# Design review: a nanobody against the pilus assembly protein PilP

The most distinctive residue at this site is an arginine, a long, positively charged side chain on a target strand otherwise lined with small and greasy residues. The target is PilP from Rhodobacterales, a protein of the type IV pilus machinery, and the binder is a nanobody. Nothing here was measured in a laboratory: structures and outcomes alike were computed, each call resting on how a structure prediction model judged the interface.

Target sequence: MTVESEPMTDETNPEVAATEAGKADLGETLLLGLIDAPDGPRAMLRFTDGDIETVAPGTYTREGEVVAIDETQVVIARGDGALVLKMPTG

Starting binder sequence: QVKLEESGGGLVQAGGSLRLSCAASERISDRDAMAWFRQAPGAEREFVAVIALRGGKTYYADSVKGRFTISRDNAKVTVYLQMNNLKREDTAVYFCAVIPTDSPYNPVEVQFYWGQGTQVTVSS

Predicted starting complex, target first:
Amino acid sequence: MTVESEPMTDETNPEVAATEAGKADLGETLLLGLIDAPDGPRAMLRFTDGDIETVAPGTYTREGEVVAIDETQVVIARGDGALVLKMPTG
Amino acid sequence: QVKLEESGGGLVQAGGSLRLSCAASERISDRDAMAWFRQAPGAEREFVAVIALRGGKTYYADSVKGRFTISRDNAKVTVYLQMNNLKREDTAVYFCAVIPTDSPYNPVEVQFYWGQGTQVTVSS
Repeated sequence: MTVESEPMTDETNPEVAATEAGKADLGETLLLGLIDAPDGPRAMLRFTDGDIETVAPGTYTREGEVVAIDETQVVIARGDGALVLKMPTG
Repeated sequence: QVKLEESGGGLVQAGGSLRLSCAASERISDRDAMAWFRQAPGAEREFVAVIALRGGKTYYADSVKGRFTISRDNAKVTVYLQMNNLKREDTAVYFCAVIPTDSPYNPVEVQFYWGQGTQVTVSS
């Protein structure tokens, strides 16, 4: 019998994910926080594998190049478009 | 659909200056951003500069910092790229883009709206 109730959320993926039960695909990279540092803005991102990285404009990440960080969002350019990450509401 | 028209490109000697303009056919949301990219012959398109239309924050690629300045007019219809101390490696087609960040979805993957490009050629 299972003795642990885990609030794992591995439901949202349309793709087949061959992951171990304790290492869920988190589905999406998230913006965790925005930091107004003395030498410019920074953002804390959590990638789909759970890695957390603090980035600045010009940082290359596995999602692409960070080209903008403002008061509410991070813009990551890749190809002819971008991934836009916003602070979670609520 | 917004249309973007770049102008101001041309031939310039190294060390010279040019000012590029990008005019939008209609008002752009102040929650969007506008950017310049460039593509040299045989290269991938690369980021140059971006301005967040709300608040006016700007960011630059390392290769152009201190030499290029992105700015906008008060109507937020025209964005400029002032290019100083031009070098031969700045030779490229320069593209204006709108980054439609004004979206209710999070995260969201967006496509840029691109202009047709304007050629900048820096001769020695």

Residues are numbered sequentially along each chain shown, not by an antibody scheme. The arginine is target Arg78, and in the starting model binder Glu109, in the third loop (CDR3), formed a salt bridge with it. Around that contact, binder Val108, Val110 and Phe112 paired backbone to backbone with target Val84, Ala82 and Asp80. Further along CDR3, Thr101, Ser103 and Asn106 reached target Lys86, while Tyr59 in CDR2 covered target Pro57 and Ala68. Each round below tested one or two changes on the incumbent, the best design so far.

## Round 1: S103V and P107S

Under S103V with P107S, predicted affinity for PilP went down, and the starting design remained the incumbent. Both positions are in CDR3. Ser103 had made a backbone hydrogen bond to target Lys86, and Pro107 had packed against target Glu28. With Val103 and Ser107 the model did not settle on a reliable placement, so the contacts cannot say which change did the harm.

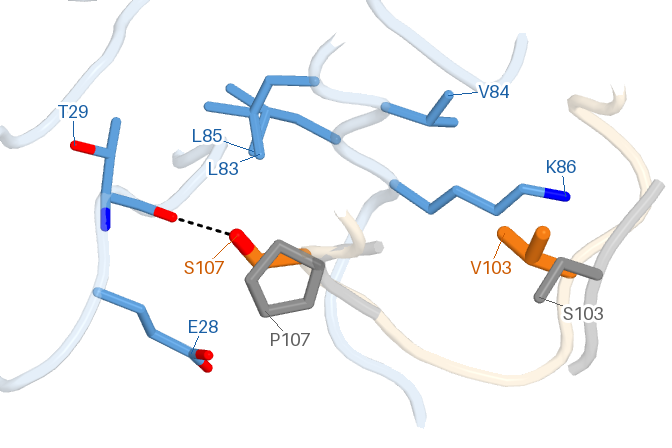
S103V and P107S near target Glu28 and Lys86, with the old side chains in gray, the new ones in orange and the target's residues in blue. Dashes in these pictures mark polar contacts in a single prediction; a bond that most other predictions lack is treated as absent in the text.

## Round 2: R31N and E109Y

For the variant with R31N and E109Y, the predicted binding affinity improved, and both changes were carried forward. Arg31, in CDR1, had only grazed target Gln73, and Asn31 made no lasting contact. At 109 the salt bridge to target Arg78 disappeared. In its place, the Tyr109 side chain hydrogen-bonded to the backbone of target Arg78 and Gly81 and packed on both, as well as on Ala82. Some packing by Ile99, Val108 and Val110 was lost. A plausible reason for the gain is that a large aromatic ring covers this stretch better than a small acid, though the two changes were not separated.

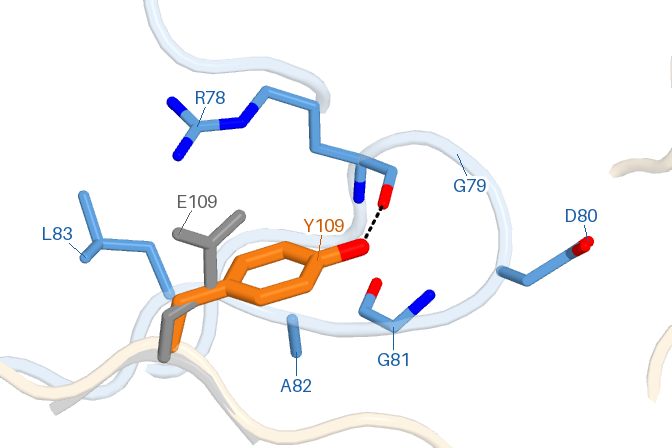
E109Y beside target Arg78, Gly81 and Ala82.

## Round 3: N106T

When N106T was modeled, the complex with PilP was destabilized, so Asn106 stayed. The residue sits in CDR3 beside target Lys86. Before and after the change, its side chain hydrogen-bonded to the Lys86 backbone and packed on that lysine, and Val110 even gained packing on target Val84. The listed contacts therefore do not explain the predicted loss.

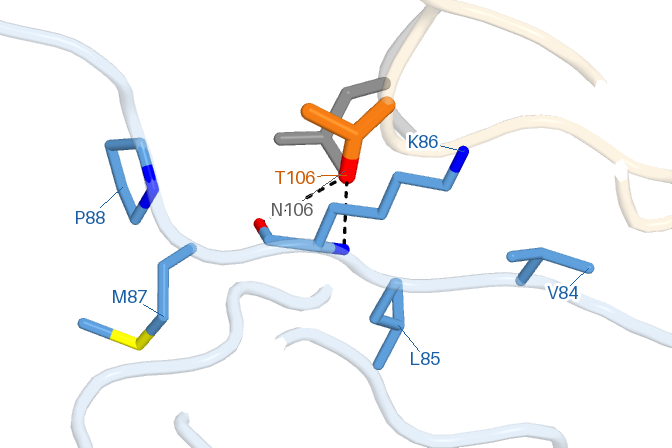
N106T beside target Lys86 and its neighbors.

## Round 4: P107A

Once P107A was in the sequence, affinity was predicted to be lower, and the incumbent kept Pro107. That proline had packed on target Glu28 and Leu85, whereas Ala107 touched only Glu28. Nearby, Asn106 exchanged its side-chain bond to the Lys86 backbone for a backbone-to-backbone one and no longer packed on that lysine. Ile99 regained target Val75. The likeliest reason for the loss is that the smaller alanine covers less of the greasy Leu85.

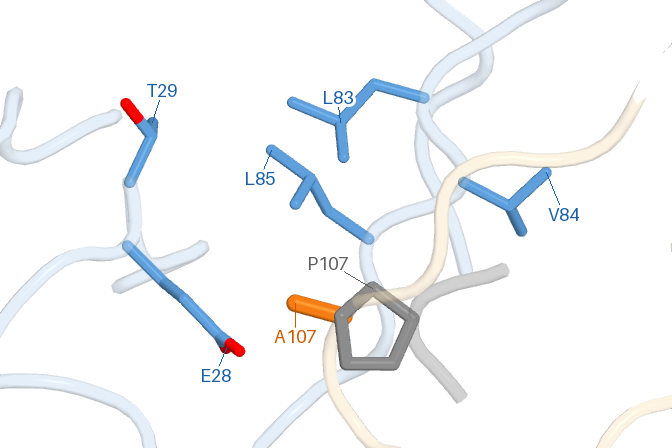
P107A beside target Glu28 and Leu85.

## Round 5: N31T and P107A

Under N31T with P107A, predicted affinity for the target went down, and neither change was kept. Asn31 had no steady partner on the target, so little contact was at stake there. Pro107 again gave up its place against target Glu28 and Leu85, but this time the model placed neither new residue reliably. The result agrees with the previous round without showing what threonine contributed.

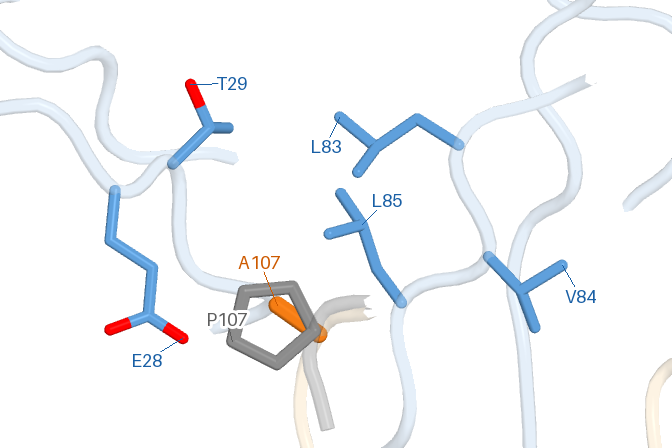
P107A, one of this round's two changes, beside target Glu28 and Leu85.

## Round 6: Y59D and Y109F

For the variant with Y59D and Y109F, the predicted binding affinity declined, and both tyrosines stayed in the incumbent. In CDR2, Tyr59 had packed on target Ala68 and Ile69 and hydrogen-bonded to the Ile69 backbone, while Asp59 hardly met target Val67. In CDR3, Phe109 kept the packing on target Arg78, Gly81 and Ala82 and added Leu83, but lost the side-chain hydrogen bonds to the backbone of Arg78 and Gly81. A small charged group probably suits the greasy patch under position 59 poorly. How much the missing hydroxyl at 109 mattered remains open.

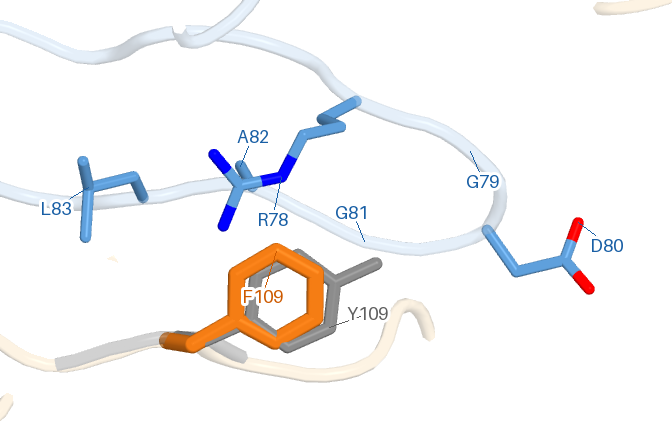
Y109F, one of this round's two changes, beside target Arg78, Gly81 and Ala82.

## Round 7: V110Y and F112I

When V110Y and F112I were modeled together, the complex with PilP was destabilized, and the incumbent was unchanged. Both residues held their backbone pairing, 110 with target Ala82 and 112 with target Asp80. What shrank was side-chain packing: Tyr110 no longer packed on Ala82, and Ile112 kept Gly81 and Ala82 but lost Asp80. Tyr109 gained Leu83. The loss may reflect poorer side-chain fit along the paired strand, but the two changes cannot be told apart.

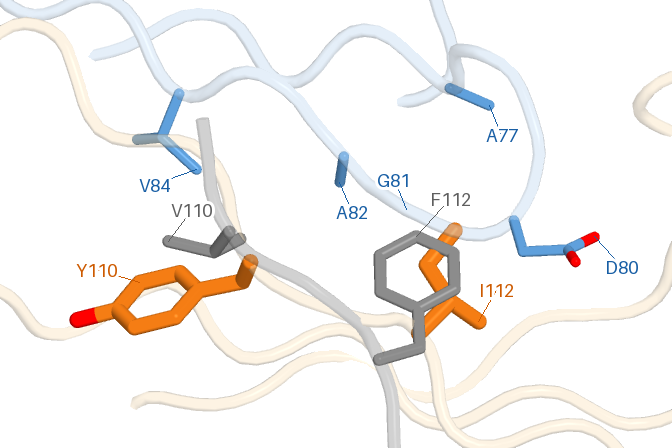
V110Y and F112I along target Asp80, Gly81 and Ala82.

## Round 8: A52S and P107V

Once A52S and P107V were in the sequence, affinity was predicted to be lower, so Ala52 and Pro107 stayed. Ala52, in CDR2, had no lasting contact with the target, while Pro107 packed on target Glu28 and Leu85. The model gave no dependable position for either replacement. Valine is greasy, as proline is, so lost greasiness is not an obvious explanation, and the contacts offer no other.

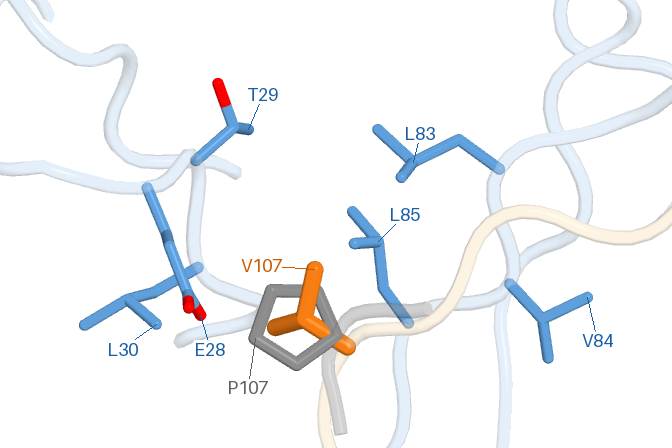
P107V, one of this round's two changes, beside target Glu28 and Leu85.

## Round 9: A33Y and P107A

Under A33Y with P107A, predicted affinity for the target went up, and the pair joined the incumbent. Ala33, in CDR1, had made no steady contact. Tyr33 packed on target Ala68 and Val75 and hydrogen-bonded to target Asp70. Ala107 only skimmed the target, and Asn106 again moved to a backbone pairing with Lys86. Because P107A alone had been predicted to weaken this same incumbent, the gain most likely came from Tyr33, whose ring and hydroxyl suit a site that is partly greasy and partly acidic.

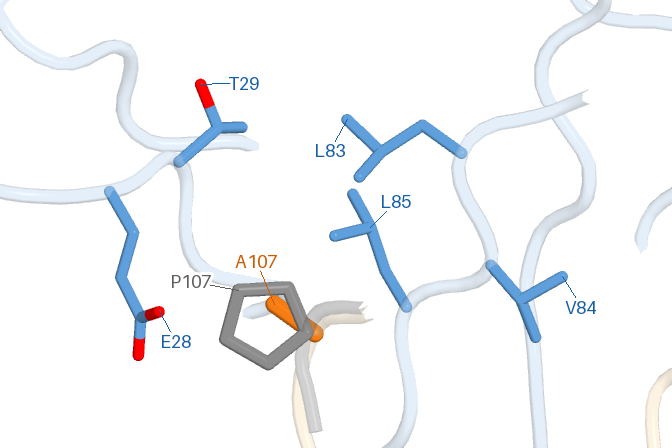
P107A, one of this round's two changes, beside target Glu28, Val84 and Leu85.

## Round 10: K57T and N106P

For the variant with K57T and N106P, the predicted binding affinity held steady, and the incumbent was kept. Neither Lys57 nor Thr57, in CDR2, had a stable partner on the target. Pro106 preserved the backbone pairing with target Lys86 but lost Asn106's packing on target Pro88, while Ala107 gained packing on Glu28. The retained backbone bond may be why so little changed.

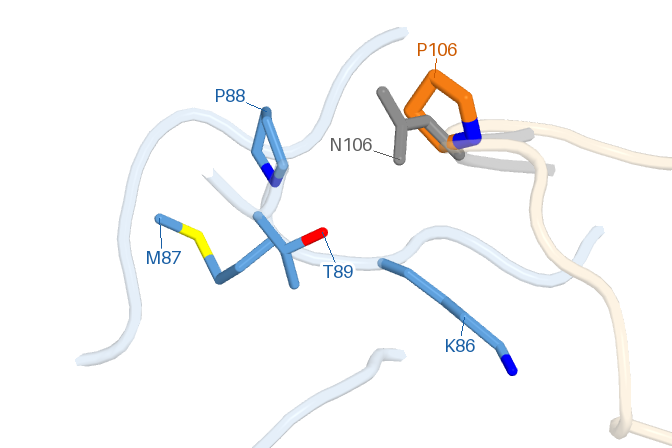
N106P beside target Lys86 and Pro88.

## Round 11: T101I

When T101I was modeled, the complex with PilP was strongly destabilized, and Thr101 stayed. This CDR3 threonine had hydrogen-bonded to target Gln73, packed on target Val84 and made a backbone hydrogen bond to target Lys86. Ile101 kept only the packing on Val84. The large predicted loss fits the disappearance of both hydrogen bonds, though this change alone cannot rank them.

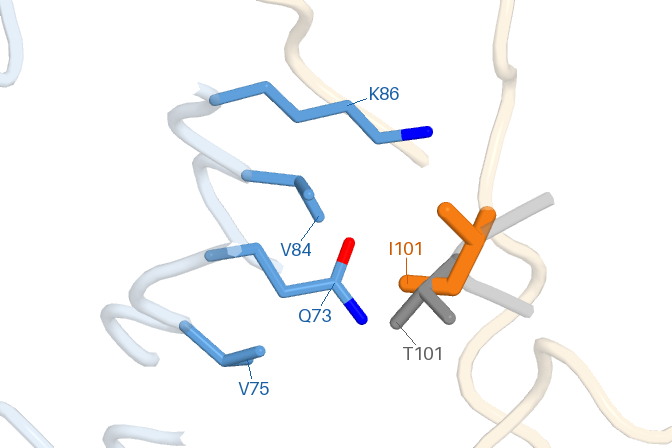
T101I beside target Gln73, Val84 and Lys86.

## Round 12: T101M

Once T101M was in the sequence, affinity was predicted to be higher, and Met101 entered the incumbent. The hydrogen bond to target Gln73 was lost here too, but the backbone bond to Lys86 survived. Met101 packed on target Gln73, Val75 and Val84. Tyr59 gained packing on Ile69, and Val110 lost some on Val84. A long, greasy side chain probably covers this patch well, and its packing appears to make up for the missing bond to Gln73.

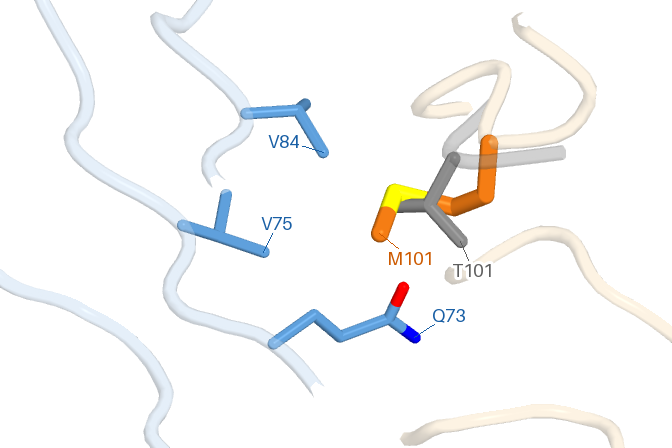
T101M beside target Gln73, Val75 and Val84.

## Round 13: N106P and V108T

Under N106P with V108T, predicted affinity for the target held steady, and neither change was adopted. Pro106 kept the backbone pairing with target Lys86 without the packing on Pro88, and Thr108 kept the backbone pairing with target Val84. As both residues meet the target largely through backbone, swapping their side chains may have had little to disturb.

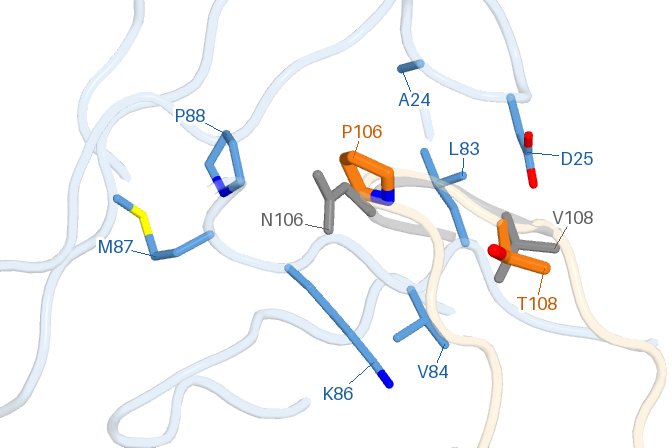
N106P and V108T beside target Val84, Lys86 and Pro88.

## Round 14: Y33L and Q111R

For the variant with Y33L and Q111R, the predicted binding affinity declined sharply, and the incumbent held. Leu33 still packed on target Val75 but lost Ala68 and the hydrogen bond to Asp70. At 111, in CDR3, glutamine and arginine alike made only glancing contact with target Asp80 and Gly81. The lost polar contact at 33 is the likelier reason, though the changes were tested together.

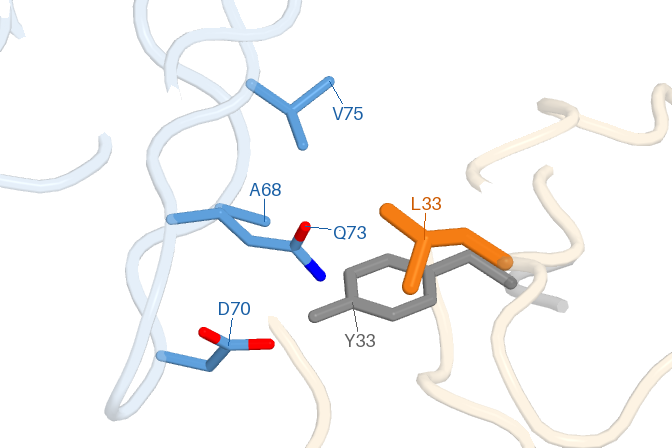
Y33L, one of this round's two changes, beside target Ala68, Asp70 and Val75.

## Round 15: Y59F and V110A

When Y59F and V110A were modeled, the complex with PilP was essentially unaffected, and the incumbent stayed as it was. Phe59 kept the packing on target Pro57, Val67, Ala68 and Ile69 and lost only the side-chain hydrogen bond to the Ile69 backbone. Ala110 kept its backbone pairing with target Ala82. The aromatic ring at 59 seems to matter more than its hydroxyl, unless V110A masked a small cost.

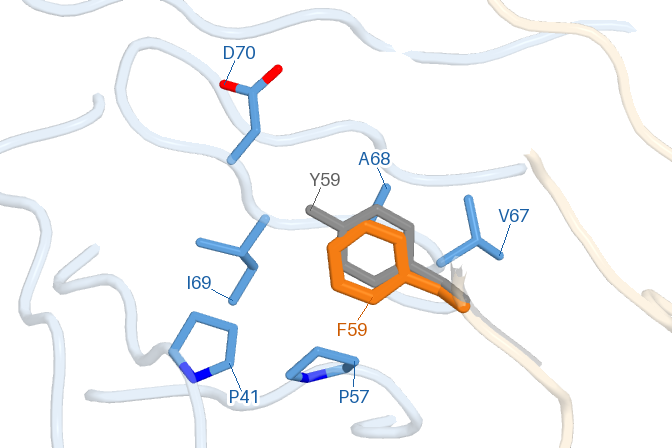
Y59F, one of this round's two changes, beside target Val67, Ala68 and Ile69.

## Round 16: S103E

Once S103E was in the sequence, affinity was predicted to be far lower, so Ser103 remained. The backbone hydrogen bond to target Lys86 was present with either residue. An acid near a lysine might have been expected to help, yet no salt bridge appeared, and the contacts do not explain so large a loss.

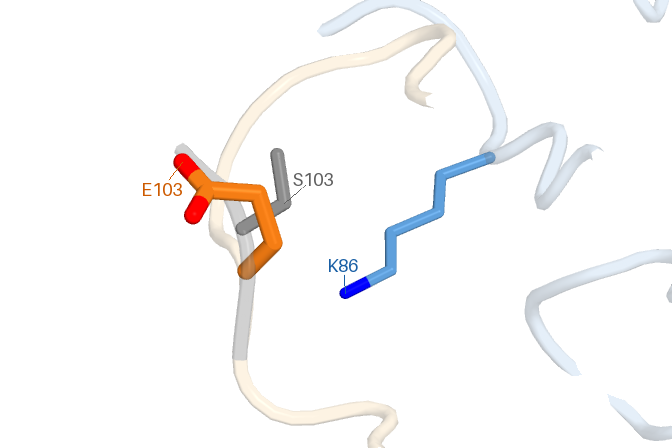
S103E beside target Lys86.

## Round 17: V50H and N106S

Under V50H with N106S, predicted affinity for the target fell steeply, and both changes were dropped. Val50, in CDR2, had lightly touched target Val67 and Ala68, and Asn106 had paired with Lys86 through its backbone and packed on Pro88. The model found no trustworthy placement for His50 or Ser106. A polar histidine may sit badly near that greasy pair, but the blame cannot be assigned.

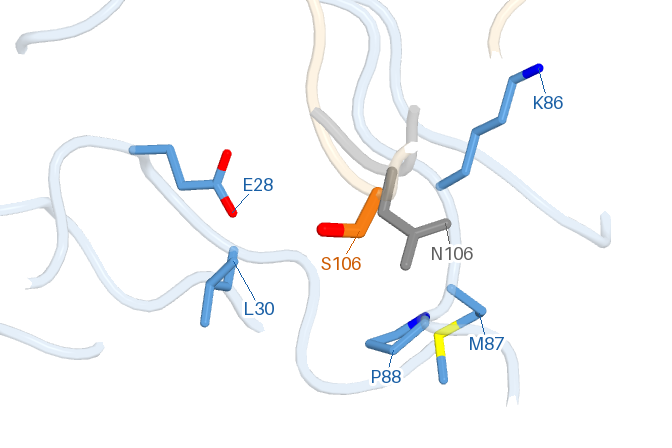
N106S, one of this round's two changes, beside target Lys86 and Pro88.

## Round 18: Y33N

For the Y33N variant, the predicted binding affinity declined sharply, and Tyr33 was kept. The tyrosine's packing on target Ala68 and Val75 and its hydrogen bond to Asp70 had no dependable replacement, since the model could not place Asn33 securely. Asparagine is polar but small and has no ring, which probably leaves the greasy part of this site uncovered.

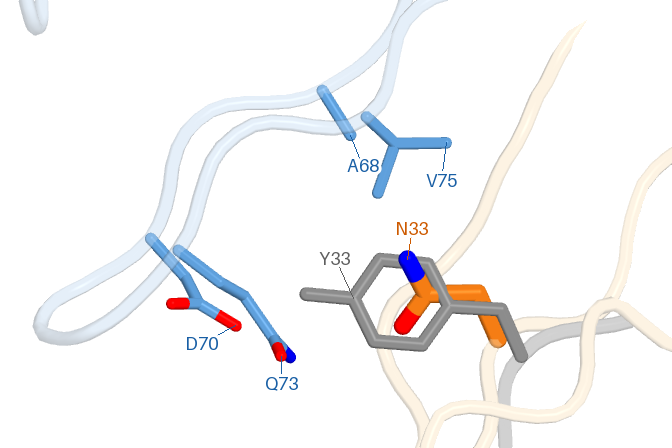
Y33N beside target Ala68, Asp70 and Val75.

## The overall best design

The strongest design by prediction was the incumbent from Round 12, carrying R31N, A33Y, T101M, P107A and E109Y. Its predicted affinity was far better than the starting design's.

Final binder sequence: QVKLEESGGGLVQAGGSLRLSCAASERISDNDYMAWFRQAPGAEREFVAVIALRGGKTYYADSVKGRFTISRDNAKVTVYLQMNNLKREDTAVYFCAVIPMDSPYNAVYVQFYWGQGTQVTVSS

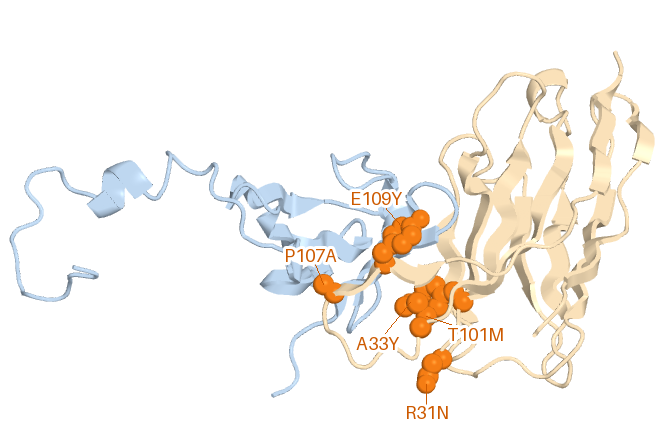
The whole final complex, with the target in pale blue, the binder in pale orange and the side chains that differ from the start shown as orange spheres.

## What this target wants from a binder

The predictions favor a CDR3 that runs along the target from Asp80 to Lys86, pairing through its backbone at 108, 110 and 112. Side chains at 108 and 110 looked replaceable by threonine and alanine, each tested with a partner change. Phe112 is best kept, although its only replacement was tested alongside V110Y.

Position 33 wants tyrosine, which combines a ring for Ala68 and Val75 with a hydrogen bond to Asp70; leucine and asparagine each came with a large predicted loss. Position 59 wants an aromatic ring over Val67, Ala68 and Ile69, and an acid there is best avoided. Position 101 favors a long, flexible, greasy side chain such as methionine, while isoleucine is a poor choice. At 109, tyrosine looked better than glutamate beside Arg78, with phenylalanine unresolved.

Ser103 is best left alone, since valine and glutamate both accompanied losses. At 106, asparagine and proline looked acceptable, threonine did not, and serine was never tested by itself. Proline at 107 was favored over alanine before Tyr33 arrived; whether restoring it would help the final design was not tested, which makes it a sensible next question.